# Antibody interface edits against a Herbaspirillum ArsR family regulator

Target, an ArsR family transcriptional regulator from Herbaspirillum (possibly a single domain): MKRDKALMTDILTTLSTFGTSYGDIEKIQTNLTTQNTPPELIQHHLRLLHDRGLVAVDIHQFWRLTDQGYDVVESGGNLGDAPSDATRKARGFDN

Starting antibody Fv: VH: QVQLQQSGAELVKPGASVKLSCKASGYTLTNNAMNWVRQRPEQGLEWIGWIFFENGETQYNEKFKGKATLTTDTSSSTAYMQLSRLTSEDSAVYFCARGLSHLTFRYWGQGTLVTVSA VL: DIVMTQSPATLSVTPGDRVSLSCRASQSIDDELHWYQQKSHESPRLLIKYASTLQSGIPSRFSGSGSGSDFTLSINSVEPEDVGVYYCQNRNVESVTFGAGTKLELK

Structure prediction before any mutation:
Amino acid sequence: MKRDKALMTDILTTLSTFGTSYGDIEKIQTNLTTQNTPPELIQHHLRLLHDRGLVAVDIHQFWRLTDQGYDVVESGGNLGDAPSDATRKARGFDN
Amino acid sequence: QVQLQQSGAELVKPGASVKLSCKASGYTLTNNAMNWVRQRPEQGLEWIGWIFFENGETQYNEKFKGKATLTTDTSSSTAYMQLSRLTSEDSAVYFCARGLSHLTFRYWGQGTLVTVSA
Amino acid sequence: DIVMTQSPATLSVTPGDRVSLSCRASQSIDDELHWYQQKSHESPRLLIKYASTLQSGIPSRFSGSGSGSDFTLSINSVEPEDVGVYYCQNRNVESVTFGAGTKLELK
């Protein structure tokens, strides 16, 4: 399954709109810009965002933005080449 | 296409136990739950509980604790519900249901009728 | 536990009527409310998610509104195939509860 950076950004932006601070795949699919995105594709990209430290997940598969995830949303959704955790701490910002 | 196929009708005596099954096909998410719902004759829907495949995490409606026991076989995509110490009050249709989360019932099985008769 | 109260218990209608079904939660559940339809001898069917979002494949005559504790399912022009029982469901993370249902029947 290929990585779709536009979908990654759409997921982050979508999560940022939830009033409860949490979203499961049902709520994410319902609110994505593209209708009826396959749920396995959403799950794959949530895992890629998790690998980047941009989202967190609980035992019941609720997803939320991390602080770093909010930085990406607030910068206009620029995923870019996210720096390592050590590099990010040194600069004080995540893109 | 997601389908939930439930086991066949059961006719049992008071005091017995039954084990109902629900097999999912075409379901592509991992680490997600199956729910169980009871509907007694001419009554509404009652949530029994959910169980997550893979990690086995469960939650039960307090009313069904000690009555229902939920298990899964992840390799066969099958969820099970054991109902114990059956009485006539347990005669009902039992549905399995799941969705893209444990709290949304997008897909439903056809229901299994359990009849408890002396 | 959150109690879901549906009214009326039964609603008798003529095809073409505009109808509204009420669901009230005993405490605020924000928009965490789903609606299901169950026709005679069938499994329930998801109609509306999150109070107002129509599930894929559901006719546009169905709509939902409300937030907090007071929710409404509307059918803007009832069709004969809409006969059945309608259930609201809160999706609180600790437990799932259903309302008692509203039976929609033809007059």

The site spans helical stretches of the target around Ile25–Thr30 and Pro39–Arg47, strand residues Gln61 and Phe62, and loop residues including Asp24, Ile59 and His60. Antibody residues are marked heavy or light, and all others belong to the target. Numbering is sequential along each chain.

Structures and changes in binding alike are computed, not measured in a laboratory. Each candidate is compared with the working design, the best so far.

## 1. Heavy Thr28 and Leu29

The first candidate changes heavy threonine 28 to asparagine and heavy leucine 29 to threonine in CDR-H1. The threonine hydrogen-bonds to Glu40, and the leucine rests against Ile25, Pro39 and Gln43.

The modelled interaction gets much weaker. Neither replacement holds a lasting contact, and heavy Thr30 loses its backbone hydrogen bond to Gln43. The loop probably loses its footing, though the edits' effects cannot be separated.

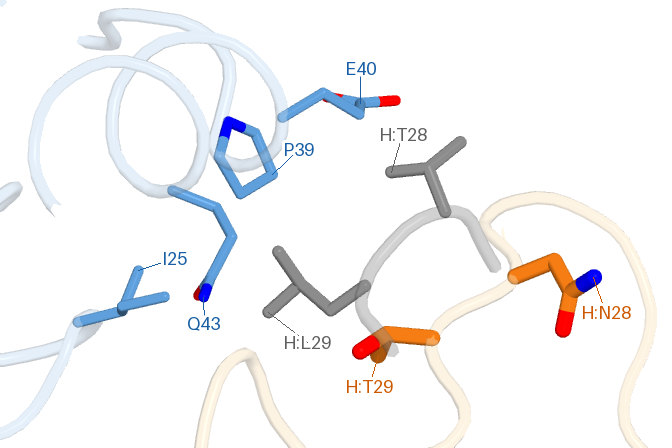
Heavy threonine 28 to asparagine and leucine 29 to threonine near Ile25, Pro39, Glu40 and Gln43, with old side chains gray, new ones orange and target residues blue. Only one of the repeated predictions is pictured each time, with dashes for its possible hydrogen bonds; the text follows the consensus of the predictions, so the two can differ.

## 2. Heavy Leu100

In CDR-H3, heavy leucine 100 to glutamine replaces a side chain nestled among Ile25, Glu26, Gln29 and Pro39.

A far weaker modelled interaction follows, and the antibody cannot be placed reliably. A polar amide likely suits the hydrocarbon surfaces of Ile25 and Pro39 poorly.

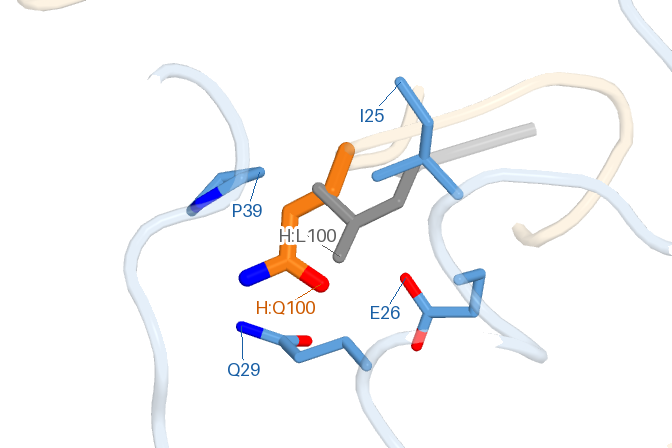
Heavy leucine 100 to glutamine, with Ile25, Glu26, Gln29 and Pro39.

## 3. Heavy Glu57 and Arg106

This candidate pairs heavy glutamate 57 to aspartate with heavy arginine 106 to alanine. The glutamate lies against Ile59, while the arginine forms a salt bridge with Glu26 and a hydrogen bond with Gln29.

The modelled interaction weakens sharply. Heavy Asp57 hydrogen-bonds to His60, but heavy Ala106 makes no stable contact, and CDR-H1 loosens from Ile25 and Gln43. Losing the salt bridge is a plausible, unisolated cause.

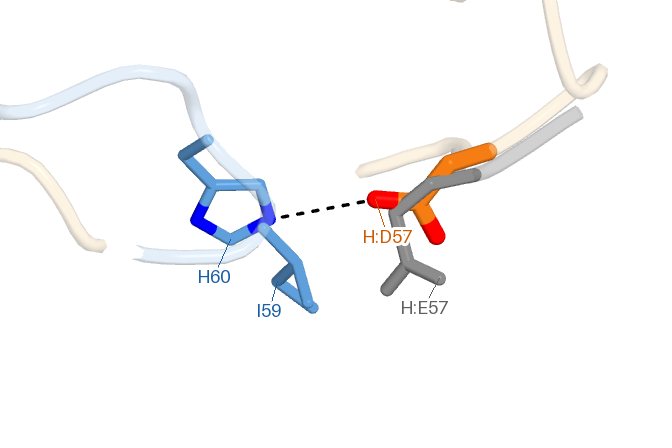
Heavy glutamate 57 to aspartate, with Ile59 and His60.

## 4. Heavy Thr30

Heavy threonine 30 to glycine alters a residue that hydrogen-bonds to Arg47 and, through its backbone, to Gln43.

The result is a weaker modelled interaction. Glycine only grazes Gln43, and a new hydrogen bond from heavy Glu57 to His60 does not compensate. Removing the side chain probably costs the Arg47 bond directly and leaves the backbone more mobile.

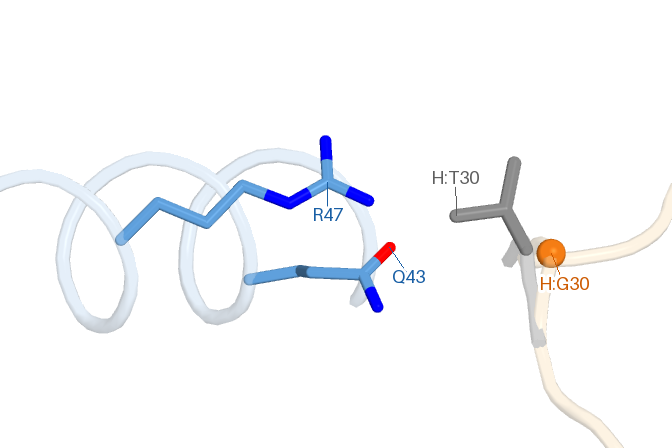
Heavy threonine 30 to glycine, with Gln43 and Arg47.

## 5. Heavy Ser101 and Arg106

Heavy serine 101 to tryptophan accompanies heavy arginine 106 to phenylalanine. The serine hydrogen-bonds to Asp24, and the arginine engages Glu26 and Gln29.

The modelled interaction is much weaker, with no dependable binding geometry. Bulky aromatic groups may fit badly against this acidic patch, but either edit could be responsible.

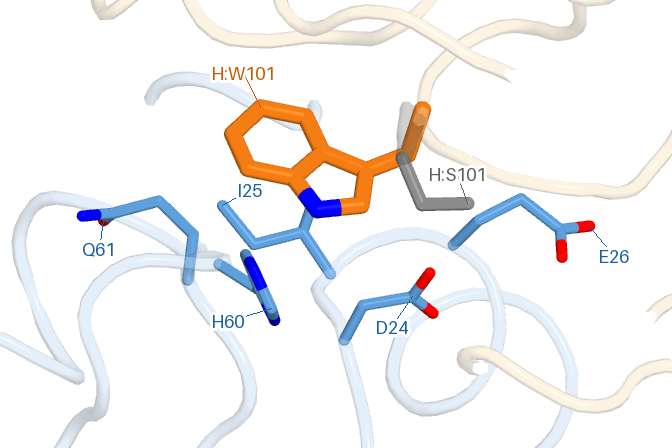
Heavy serine 101 to tryptophan, with Asp24, Ile25, Glu26, His60 and Gln61.

## 6. Heavy Leu29 and light Arg91

Here the edits are heavy leucine 29 to glutamate and light arginine 91 to lysine. The leucine contacts Ile25, Pro39 and Gln43, and the arginine pairs with Asp24.

The modelled interaction gets weaker. Lysine preserves the salt bridge, whereas heavy Glu29 merely brushes Gln43. Despite gains elsewhere, CDR-H1 loses its hydrogen bonds to Glu40 and Gln43. An acid on a partly nonpolar surface near Glu40 seems the likelier problem.

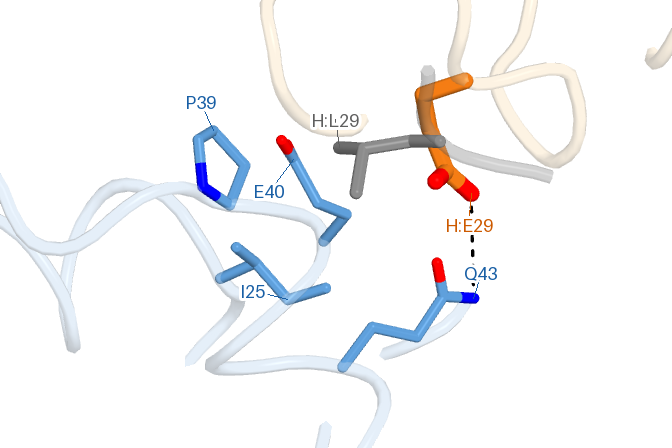
Heavy leucine 29 to glutamate, with Ile25, Pro39, Glu40 and Gln43.

## 7. Heavy Asn31 and Thr104

Heavy asparagine 31 to tyrosine and heavy threonine 104 to histidine replace residues lying against Gln61 and Glu26, respectively.

Together they greatly weaken the modelled interaction, leaving the antibody's placement uncertain. Either ring might crowd the interface, but no reliable contacts are available to confirm this.

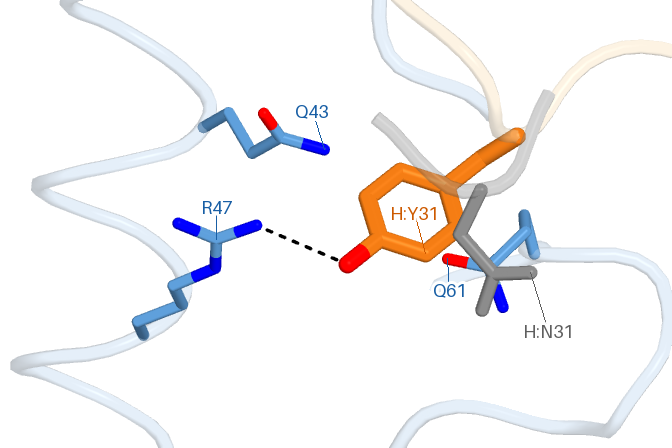
Heavy asparagine 31 to tyrosine, with Gln43, Arg47 and Gln61.

## 8. Heavy Arg106

The sole edit is heavy arginine 106 to glutamine, at the position that bonds with Glu26 and Gln29.

This weakens the modelled interaction. Glutamine finds no lasting partner. Heavy Thr104 gains a hydrogen bond to Glu26, but CDR-H1 slips from Ile25 and Gln43, as in candidate 3. Alongside the alanine and phenylalanine candidates, this suggests that arginine's charge and reach matter here.

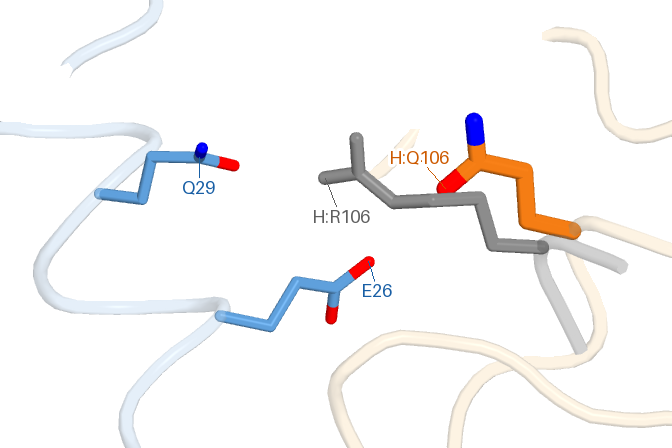
Heavy arginine 106 to glutamine, with Glu26 and Gln29.

## 9. Heavy Thr28 and Phe52

This candidate combines heavy threonine 28 to lysine with heavy phenylalanine 52 to leucine. The threonine hydrogen-bonds to Glu40, and the phenylalanine leans on His60.

The modelled interaction comes out weaker. Lysine forms a salt bridge with Glu40, but heavy Leu52 leaves His60 and only skims Ile59. Heavy Leu29 loses Ile25, and heavy His102 shifts from Phe62 to His60 and Gln61. Disturbed packing may outweigh the new charge pair.

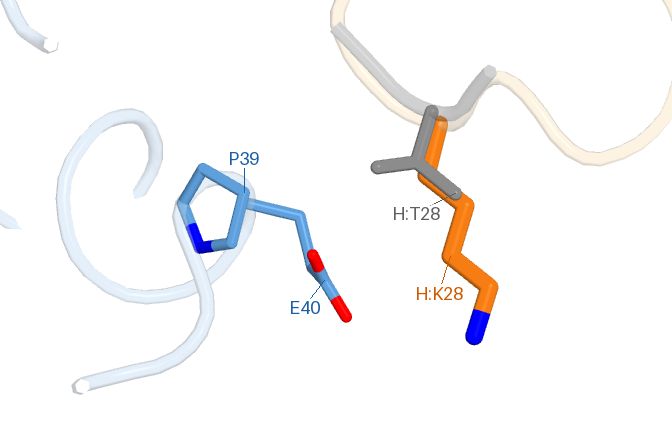
Heavy threonine 28 to lysine, with Pro39 and Glu40.

## 10. Heavy Asn55 and light Arg91

Heavy asparagine 55 to leucine is paired with light arginine 91 to tyrosine. The asparagine has marginal contact with Ile59, and the arginine forms a salt bridge with Asp24.

The modelled interaction gets stronger, and this becomes the working design. Neither new residue touches the target consistently. The Asp24 salt bridge disappears, as does that between light Glu32 and Lys27. At His60, heavy Glu57 and heavy His102 gain contact while heavy Trp50 loses it. These shifts do not clearly explain the gain, and neither edit can be credited alone.

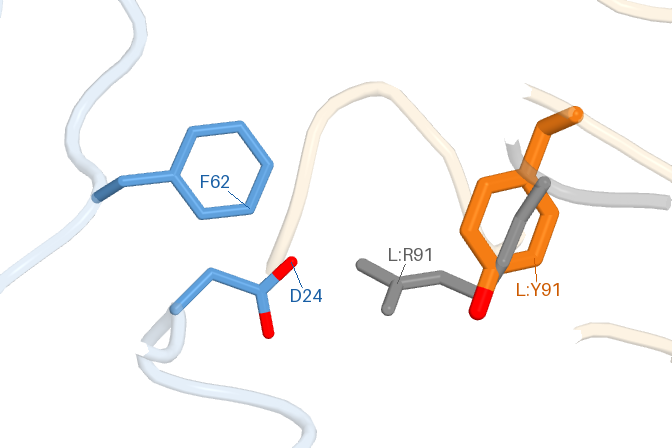
Light arginine 91 to tyrosine, with Asp24 and Phe62.

## 11. Light Ser56

Light serine 56 to tyrosine changes a CDR-L2 residue that scarcely reaches Asn36.

The modelled interaction is essentially unchanged, so the serine stays. Tyrosine does settle against Asn36, but this apparently peripheral contact seems to add little.

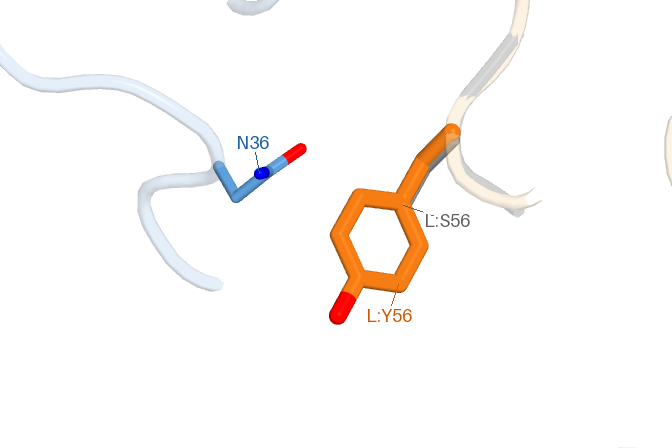
Light serine 56 to tyrosine, with Asn36.

## 12. Light Tyr50

Light tyrosine 50 to serine replaces a ring that lies across Glu26, Lys27 and Thr30 and hydrogen-bonds to the Lys27 backbone.

The modelled interaction becomes far weaker, and no trustworthy arrangement of the complex emerges. Serine keeps a hydroxyl but probably lacks the reach and surface area to cover this helix.

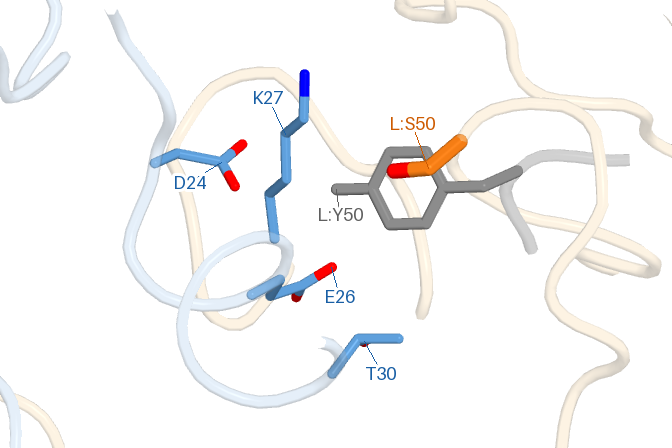
Light tyrosine 50 to serine, with Asp24, Glu26, Lys27 and Thr30.

## 13. Heavy Thr104

Heavy threonine 104 to serine removes a methyl group from a residue resting on Glu26.

The modelled interaction gets much weaker, and the antibody's position is unresolved. That contact alone hardly explains so large an effect. Since the histidine in candidate 7 also accompanies a large loss, threonine's branched shape may provide a close fit or help organize CDR-H3.

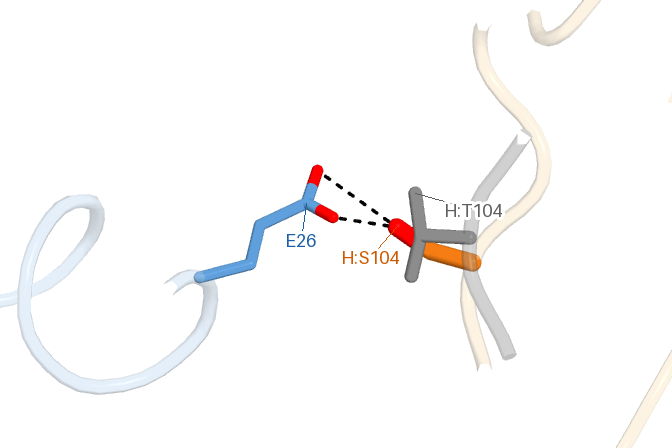
Heavy threonine 104 to serine, with Glu26.

## 14. Heavy Glu57

The edit is heavy glutamate 57 to leucine. In the working design, the glutamate lies against Ile59 and His60 and hydrogen-bonds to the latter.

A stronger modelled interaction results, and the leucine is carried forward. It keeps the Ile59 contact but gives up His60, which heavy Trp50 regains, while heavy Phe52 extends to Gln61. A nonpolar side chain probably suits Ile59 better than an acid does, consistent with the aspartate in candidate 3.

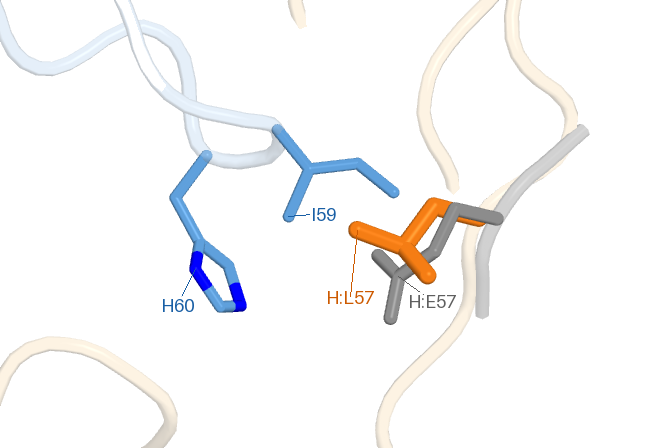
Heavy glutamate 57 to leucine, with Ile59 and His60.

## 15. Heavy Leu100 and Leu103

Heavy leucine 100 to phenylalanine comes with heavy leucine 103 to aspartate. The former leucine sits among Ile25, Glu26, Gln29 and Pro39, and the latter just reaches Phe62.

The modelled interaction weakens greatly. Phenylalanine keeps the same neighbors, and light Asp31 and light Glu32 gain salt bridges with Lys27, but heavy Asp103 lands near Asp24. Repulsion between these acids is a likely cause, although the larger ring may also contribute.

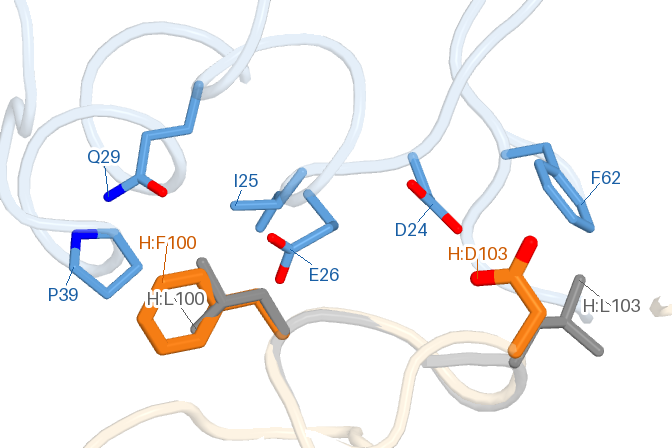
Heavy leucine 100 to phenylalanine and leucine 103 to aspartate, with Asp24, Ile25, Glu26, Gln29, Pro39 and Phe62.

## Final design and target preferences

Candidate 14 is best overall, with a confidently predicted interface and a stronger modelled interaction than the starting antibody. It carries heavy asparagine 55 to leucine, heavy glutamate 57 to leucine and light arginine 91 to tyrosine.

Final sequence: VH: QVQLQQSGAELVKPGASVKLSCKASGYTLTNNAMNWVRQRPEQGLEWIGWIFFELGLTQYNEKFKGKATLTTDTSSSTAYMQLSRLTSEDSAVYFCARGLSHLTFRYWGQGTLVTVSA VL: DIVMTQSPATLSVTPGDRVSLSCRASQSIDDELHWYQQKSHESPRLLIKYASTLQSGIPSRFSGSGSGSDFTLSINSVEPEDVGVYYCQNYNVESVTFGAGTKLELK

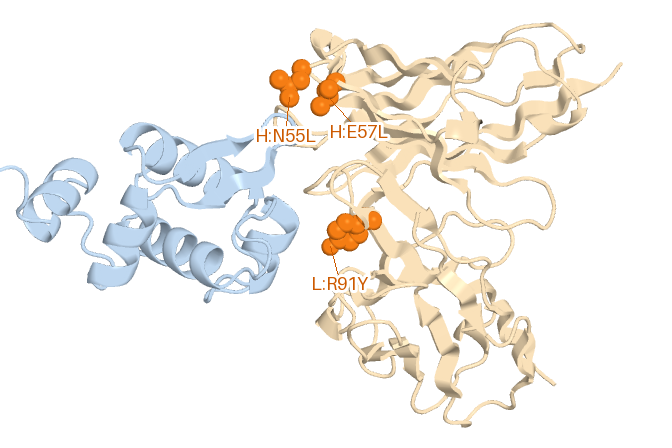
The final complex, with the target pale blue, the antibody pale orange and side chains that differ from the start as orange spheres.

The predictions favor a firm hold on the Ile25–Thr30 helix, with leucine at heavy 100, a broad aromatic residue at light 50, threonine at heavy 104 and arginine at heavy 106 to pair with Glu26. They also favor threonine at heavy 30 beside Gln43 and Arg47, and leucine at heavy 57 against Ile59. Paired edits give less direct support for keeping heavy Thr28, heavy Leu29, heavy Ser101 and heavy Phe52.

The predictions disfavor polar replacements facing Ile25 and Pro39, and trimming the side chains that grip the helices. More tentatively, they disfavor acids near Asp24 or Glu40 and bulky rings in place of small interface residues. Salt bridges appear unequal in value: the one from heavy Arg106 to Glu26 is worth preserving, while the one from light Arg91 to Asp24 can be given up.